# A helical minibinder on a tail terminator protein

The starting design is a 78-residue minibinder that lays two helices against a tail terminator protein. Its first helix follows a target strand, while its second crosses a largely nonpolar surface between the target's strands and helices.

Target: MTTKREQILNQIATTLAPTAGINGRIYRSRVSALARAESPAMVVEPVRDDVEQNTSLPTLDWSLTVRVAVIVRSLVPDQAADAIVEDMHSRLMTDLTAGGYAIDVQPDTVNFELVEADQPAGVISCSYIVRYRTAVGDLTTS

Starting design: SAEERLEELERMERRFERMMERMRAMFERALERAKDNPEIREILEGMMMFAEYYAEAVRRYFRARREALEEELRRERS

Modelled complex:
């Protein structure tokens, strides 16, 4: 049995998997360092999940913050960066209910991080707020 | 209401633009710190280029949502 949170995260990763320029390199967690030839890549992960109980109904309203991190280890030409952004945006904004599991998907923040290691990497973190609802006591239904 | 959602959308848009301003300032400082490291500078420049393209995509999202909510409000005021 899969929680709505997990279904939403899986759907977002599925929606983004064909994004041009990442060659299927999309992950649900960062498990190891990526080689230069393995960039760009995407990581989809939850950051926080805030809850509010609906006083009128036996349901819970959730605001899930999802991070889509784009990892870059080499020069990304202007045309390639534009293509990745356009494709990512189009895919996410075409599926505003995350396959019907969510009420709404909306953009939140963008953040930069430079990882200075043996092989430096840039991380562009694009955050989205995903609102969804569950029944009280059952994270799989609404 | 559509009116309340329009107000919320406007707050989100202003918050997003302030975030982008802070991020550009942070980026400029990072570039200065990396002035003697061409590999790092190339990564930073690529990251900022991606972020600016992404920001424009988010602005298109805000515009489309505003237009949709404004149309909904007009239909409600028949």
């Amino acid at each position: 049995m899969t929680t709505k949170r997990e279904q939403i995260l899986n759907q977002i990763a599925t929606t983004l998997a064909p994004t041009a320029g990442i060659n299927g390199r999309i992950y649900r967690s960062r498990v190891s360092a990526l080689a230069r030839a393995e960039s760009p890549a995407m990581v989809v992960e939850p950051v926080r999940d805030d809850v509010e109980q609906n006083t009128s109904l036996p349901t819970l309203d959730w605001s899930l913050t999802v991070r889509v991190a784009v990892i870059v280890r080499s020069l990304v030409p202007d045309q390639a960066a534009d293509a990745i952004v356009e494709d990512m945006h189009s895919r996410l904004m075409t599926d505003l209910t995350a396959g019907g599991y969510a009420i709404d998907v909306q953009p939140d923040t963008v953040n930069f991080e430079l990882v200075e290691a043996d092989q430096p990497a840039g991380v562009i973190s694009c955050s989205y707020i995903v609102r969804y609802r569950t029944a009280v006591g059952d994270l799989t239904t609404s | 209401s559509a009116e309340e959602r329009l107000e919320e959308l406007e707050r989100m848009e202003r918050r997003f633009e302030r975030m982008m301003e802070r991020m550009r300032a942070m980026f400029e400082r990072a570039l200065e710190r990396a002035k003697d490291n061409p590999e790092i500078r190339e990564i930073l420049e690529g990251m900022m280029m991606f972020a600016e393209y992404y920001a424009e995509a988010v602005r298109r999202y805000f515009r489309a949502r505003r237009e949709a909510l404004e149309e909904e409000l007009r239909r409600e005021r028949s």

All structures and binding changes here are computed, not measured. Each step is compared with the working design, the best so far. Changed residues always belong to the binder, and the partners they touch belong to the target.

## Along the second helix

Step 1 puts tryptophan in place of Phe27, tyrosine in place of Met48, proline in place of Tyr53 and glutamine in place of Arg60. Phe27 touches Phe112, Met48 has no steady partner, Tyr53 covers Asp82 and Val85, and Arg60 pairs with Glu86. The predicted verdict is neutral, so the start stays. Trp27 keeps Phe112, Tyr48 grazes it and Pro53 keeps Val85. New salt bridges elsewhere may offset the one lost with Glu86.

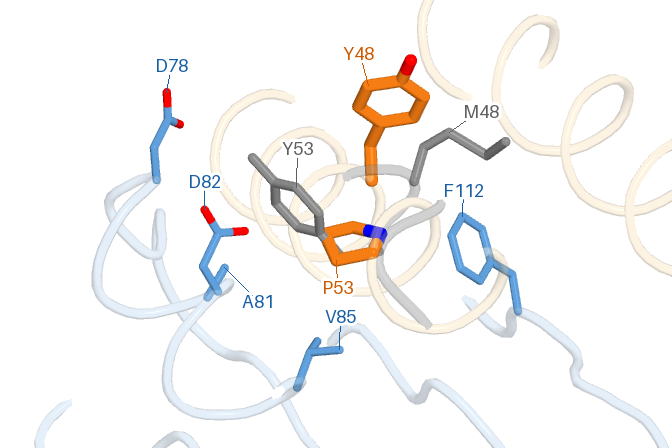
Pro53 and Tyr48 near target Asp82, Val85 and Phe112, with old side chains gray, new ones orange and target residues blue. Only one of the repeated predictions is pictured each time, with dashes for its possible hydrogen bonds; the description keeps to bonds found in a majority of the models.

Step 2 tries histidine in place of Phe50, which lies on Val70, Ile84, Val85, Met88 and Ile124, and glutamine in place of Tyr61, which meets Met93, Gln106 and Pro107. The predicted effect on binding is a large reduction. No reliable placement emerges, perhaps because both changes bring polar groups to greasy surfaces.

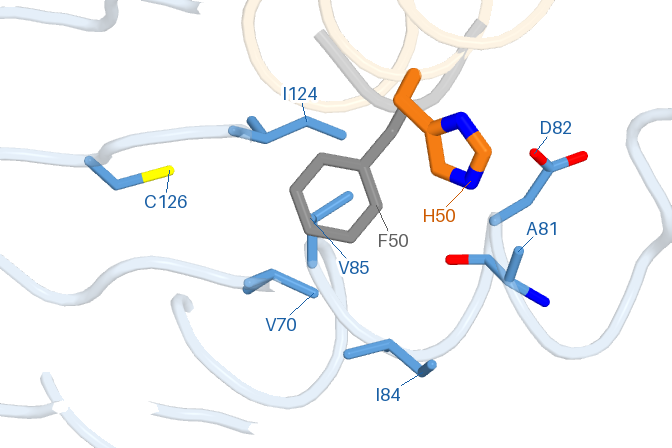
Histidine in place of Phe50, near target Val70, Ile84, Val85 and Ile124.

Step 3 brings valine in place of Glu39, tryptophan in place of Met47, serine in place of Ala57 and phenylalanine in place of Tyr61. Glu39 pairs with Arg36, Met47 spans Phe112, Glu113, Gly122 and Ile124, Ala57 meets His89, and Tyr61 covers Pro107. The model suggests greatly impaired recognition. The binder's position becomes uncertain; a rigid tryptophan may fit poorly where methionine can bend.

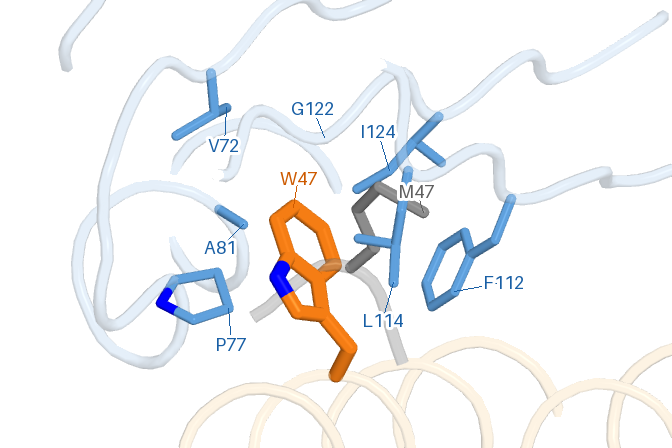
Tryptophan in place of Met47, near target Phe112, Leu114, Gly122 and Ile124.

Step 4 has leucine in place of Met12, which touches Gln106, with tyrosine in place of Val58 and isoleucine in place of Tyr61, both on Pro107. The computed verdict is a loss. With no dependable complex to inspect, the cause stays open.

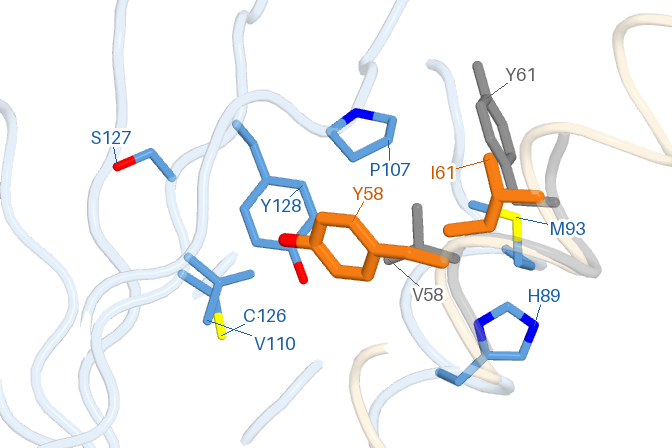
Ile61 and Tyr58 near target His89, Met93 and Pro107.

## Around target Asp82 and Val85

Step 5 puts valine in place of Ala51, lysine in place of Tyr53 and glutamine in place of Tyr54. Ala51 touches Phe112, Tyr53 covers Asp82 and Val85, and Tyr54 lies on Met88, Val110 and Cys126 while hydrogen-bonding to Tyr128. The predicted effect is an improvement, making this the working design. Val51 adds Val110, Lys53 forms salt bridges with Asp78 and Asp82, and Gln54 preserves the Tyr128 bond. Charge pairing and added packing may both help.

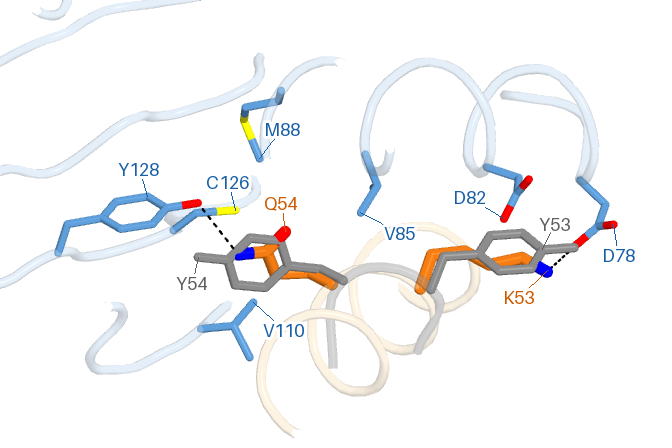
Gln54 and Lys53 near target Asp78, Asp82, Val110 and Tyr128.

Step 6 tries glutamine in place of Met20, which grazes Val110, and glutamate in place of both Met49, on Asp78, and Lys53, paired with Asp78 and Asp82. Per the model, recognition probably suffers badly. No convincing arrangement appears, plausibly because the new acids repel the target's aspartates.

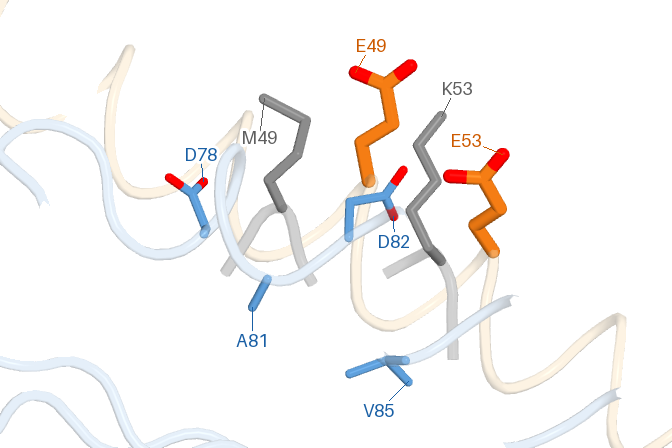
Glu53 and Glu49 near target Asp78 and Asp82.

Step 7 is leucine in place of Ala57, which touches His89. The predicted verdict is a loss. Leucine adds Val85 and Glu86, but the binder's Lys53 loses its bridge to Asp78, so the extra bulk may shift the helix.

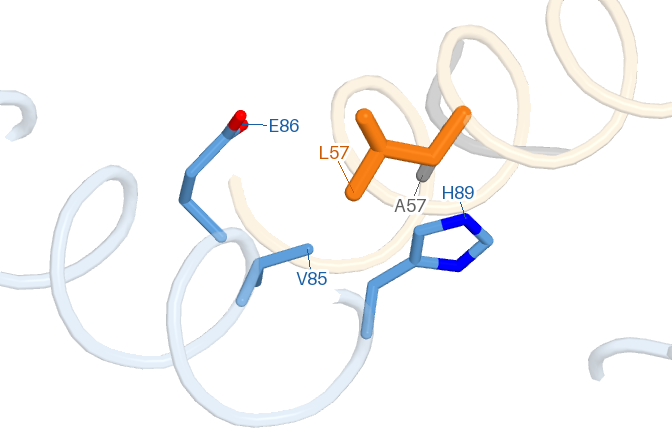
Leucine in place of Ala57, near target Val85, Glu86 and His89.

Step 8 brings glycine in place of Pro38, isoleucine in place of Gly46 and alanine in place of Met49. Pro38 has no steady partner, Gly46 skims Leu75 and Val76, and Met49 rests on Asp78. Modelled binding improves, and all three changes stay. Ile46 reaches Val72, possibly filling space that glycine leaves empty, and Ala49 brushes Val85. Both of Lys53's salt bridges disappear, so they seem dispensable here.

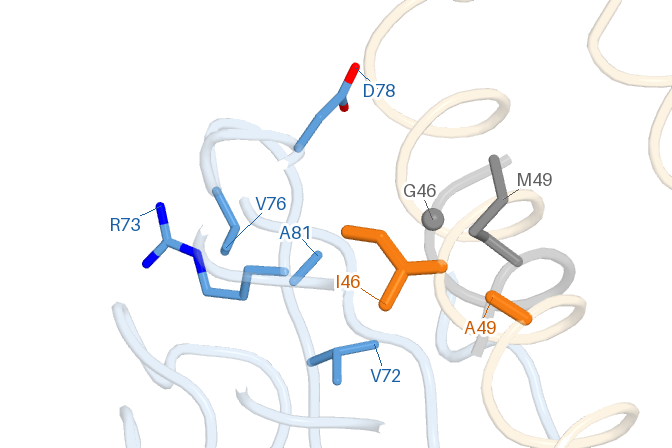
Ile46 and Ala49 near target Val72, Asp78 and Ala81.

## Target His89, Pro107 and Phe112

Step 9 combines leucine in place of Ala57, on His89, with tryptophan in place of Tyr61, which touches Pro107 and hydrogen-bonds to Gln106. The model suggests enhanced recognition, and both are kept. Leu57 covers Val85 and His89, Trp61 lies on Gln106 and Pro107, and the binder's Lys53 now pairs with Glu86. Leucine alone lowered predicted binding earlier, so either the broader ring outweighs it or its new surroundings suit it better.

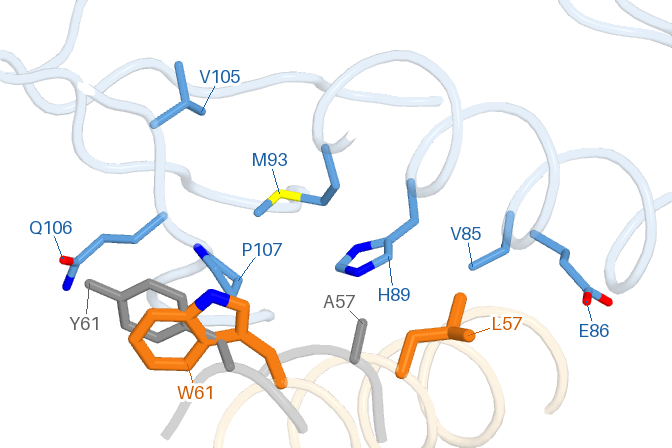
Trp61 and Leu57 near target Val85, His89, Gln106 and Pro107.

Step 10 puts lysine in place of Phe27, on Phe112, and threonine in place of Leu57, on Val85 and His89. The computed verdict is a heavy loss. Lys27 scarcely reaches Phe112 and Thr57 keeps only His89, so reduced nonpolar cover is a likely cause.

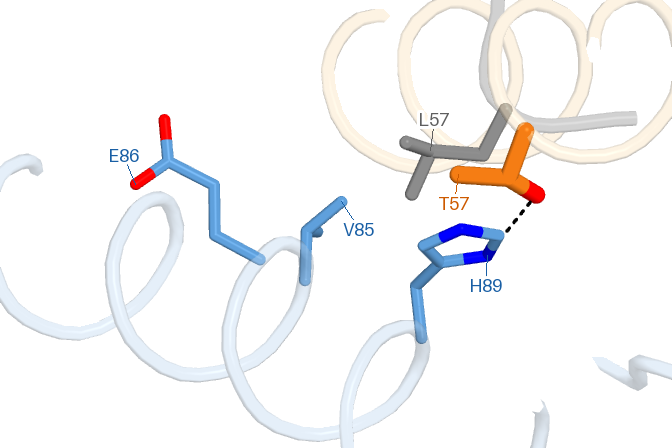
Threonine in place of Leu57, near target Val85, Glu86 and His89.

Step 11 tries phenylalanine in place of Met20, leucine in place of Phe27 and glutamine in place of Met47. Met20 grazes Val110, the other two share Phe112, and Met47 extends to Leu114 and Ile124. Predicted binding falls sharply. The binder finds no clear seat, possibly because glutamine is too polar for methionine's niche.

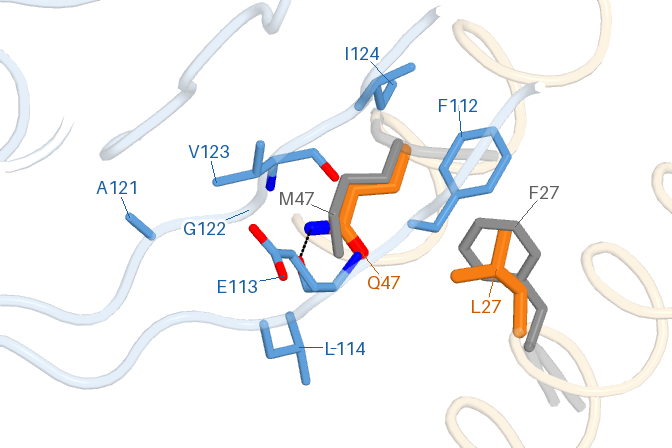
Gln47 and Leu27 near target Phe112, Leu114 and Ile124.

## The rim and the middle

Step 12 has arginine in place of both Met20, near Val110, and Glu42, on Ser74, plus isoleucine in place of Val58, near Pro107 and Asp108. Per the model, recognition is probably much weaker. Arg20 has no steady partner, Arg42 keeps Ser74 and Ile58 makes only glancing contact. The binder's Phe16 loses Val110 and its Met47 loses Leu114, but these shifts hardly explain so large a drop.

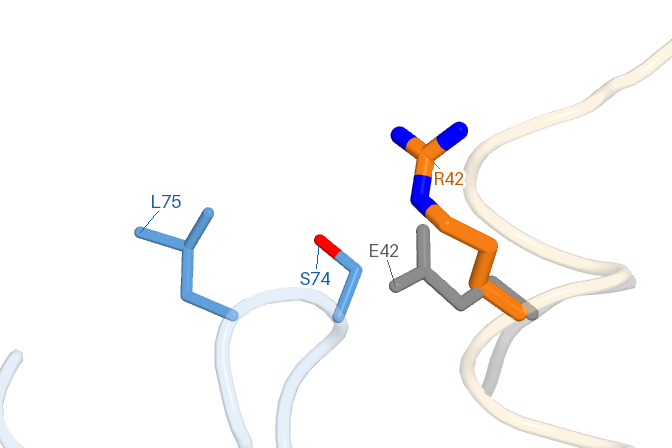
Arginine in place of Glu42, near target Ser74 and Leu75.

Step 13 puts isoleucine in place of both Ala49, which skims Ala81 and Asp82, and Gln54, which touches Val110 and Cys126 and bonds to Tyr128. The predicted verdict is a large loss. Ile49 finds no steady partner, and Ile54 keeps the packing but cannot make the hydrogen bond. That, along with the loss of Lys53's bridge to Glu86, may account for the result.

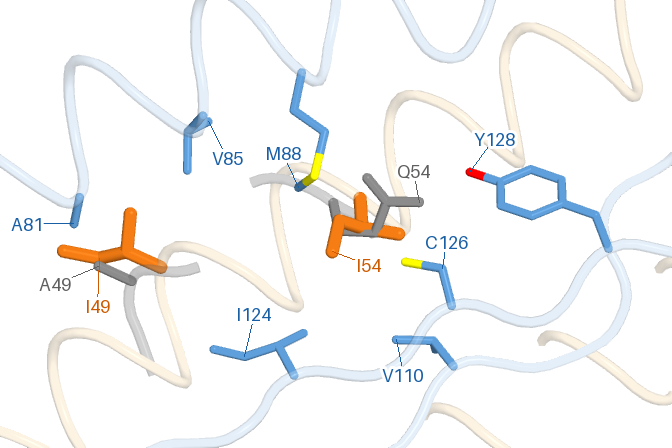
Ile54 and Ile49 near target Ala81, Val110, Cys126 and Tyr128.

Step 14 brings tryptophan in place of both Met19, on Thr109 and Val110, and Leu57, on Val85 and His89, with methionine in place of Phe27, on Phe112. The modelled effect is about neutral, and none is kept. Trp19 bonds to Val110's backbone, Met27 retains Phe112 and Trp57 trades Val85 for Glu86. Gains and losses may cancel.

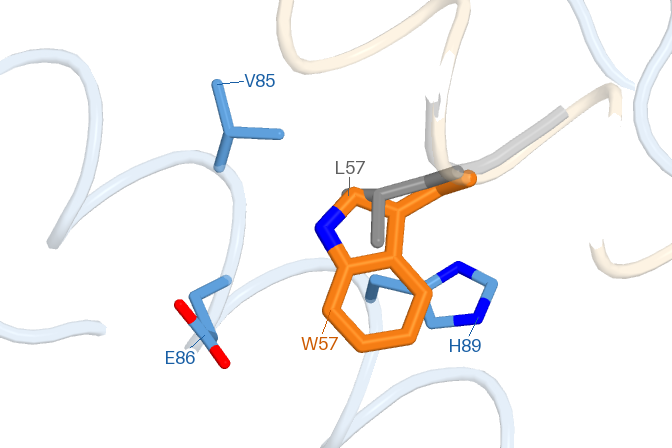
Tryptophan in place of Leu57, near target Val85, Glu86 and His89.

Step 15 is alanine in place of Phe50, now touching Val70, Ala81, Ile84, Val85 and Ile124. The model suggests better recognition, so the working design takes it. Ala50 keeps only Ala81 and Ile124. Lost contacts cannot explain a gain, but perhaps the ring crowds this spot and a methyl group lets the helix settle.

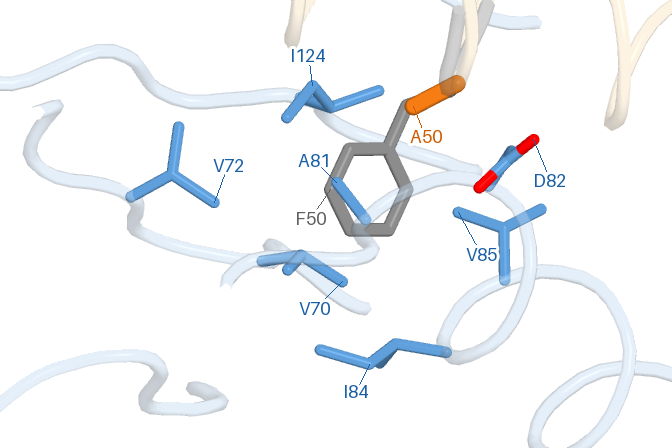
Alanine in place of Phe50, near target Val70, Ala81, Val85 and Ile124.

## The first helix and the target strand

Step 16 puts arginine in place of Met12, aspartate in place of Met19, alanine in place of Met23 and lysine in place of Met26. In order, these methionines graze Gln106, touch Thr109, cover Val110 through Phe112, and rest on Phe112. The predicted verdict is a gain, and all four stay. Arg12 hydrogen-bonds to Gln106 and Pro107's backbone, Asp19 to Thr109, and Lys26 to Asn111 and Phe112's backbone, while Ala23 makes only light contact. This strand's exposed polar groups seem to suit polar partners.

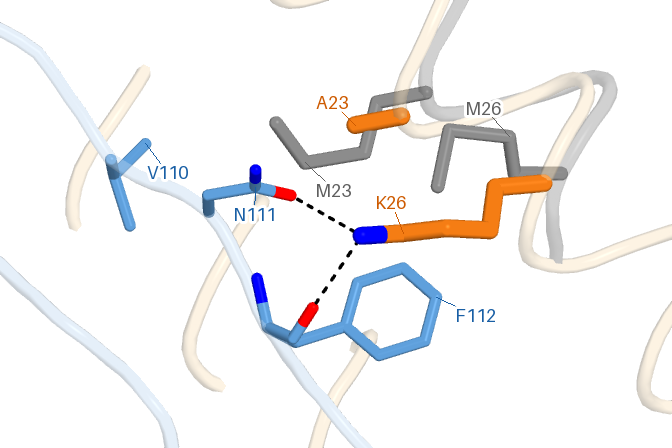
Ala23 and Lys26 near target Val110, Asn111 and Phe112.

## What the target wants

This working design is the best overall, with a confidently modelled interface and predicted binding far better than the start's.

Final design: SAEERLEELERRERRFERDMERARAKFERALERAKDNGEIREILEIMMAAVEKQAELVRRWFRARREALEEELRRERS

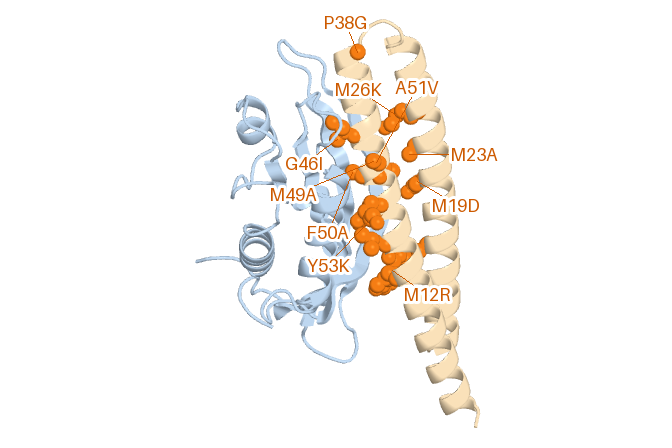
The final complex, with the target pale blue, the binder pale orange and side chains that differ from the start as orange spheres.

The predictions favor a nonpolar center: the binder's Met47, Val51 and Phe27 around target Phe112, Ile40 and Ile43 on Pro120, Ile46 on Val72, and a small residue at binder position 50. Further along, they favor a hydrogen bond from position 54 to target Tyr128, Lys53 facing the acidic helix, and Leu57 on His89 together with Trp61 on Pro107. On the first helix, they favor polar side chains at 12, 19 and 26 that bond to the target from Gln106 to Phe112.

They lean against acids facing target Asp78 and Asp82, polar or bulky replacements for the binder's Met47, lysine at 27, and a purely nonpolar residue at 54. Most of these lessons come from grouped changes and remain inferences; only the gain from Ala50 and the early loss from Leu57 are isolated.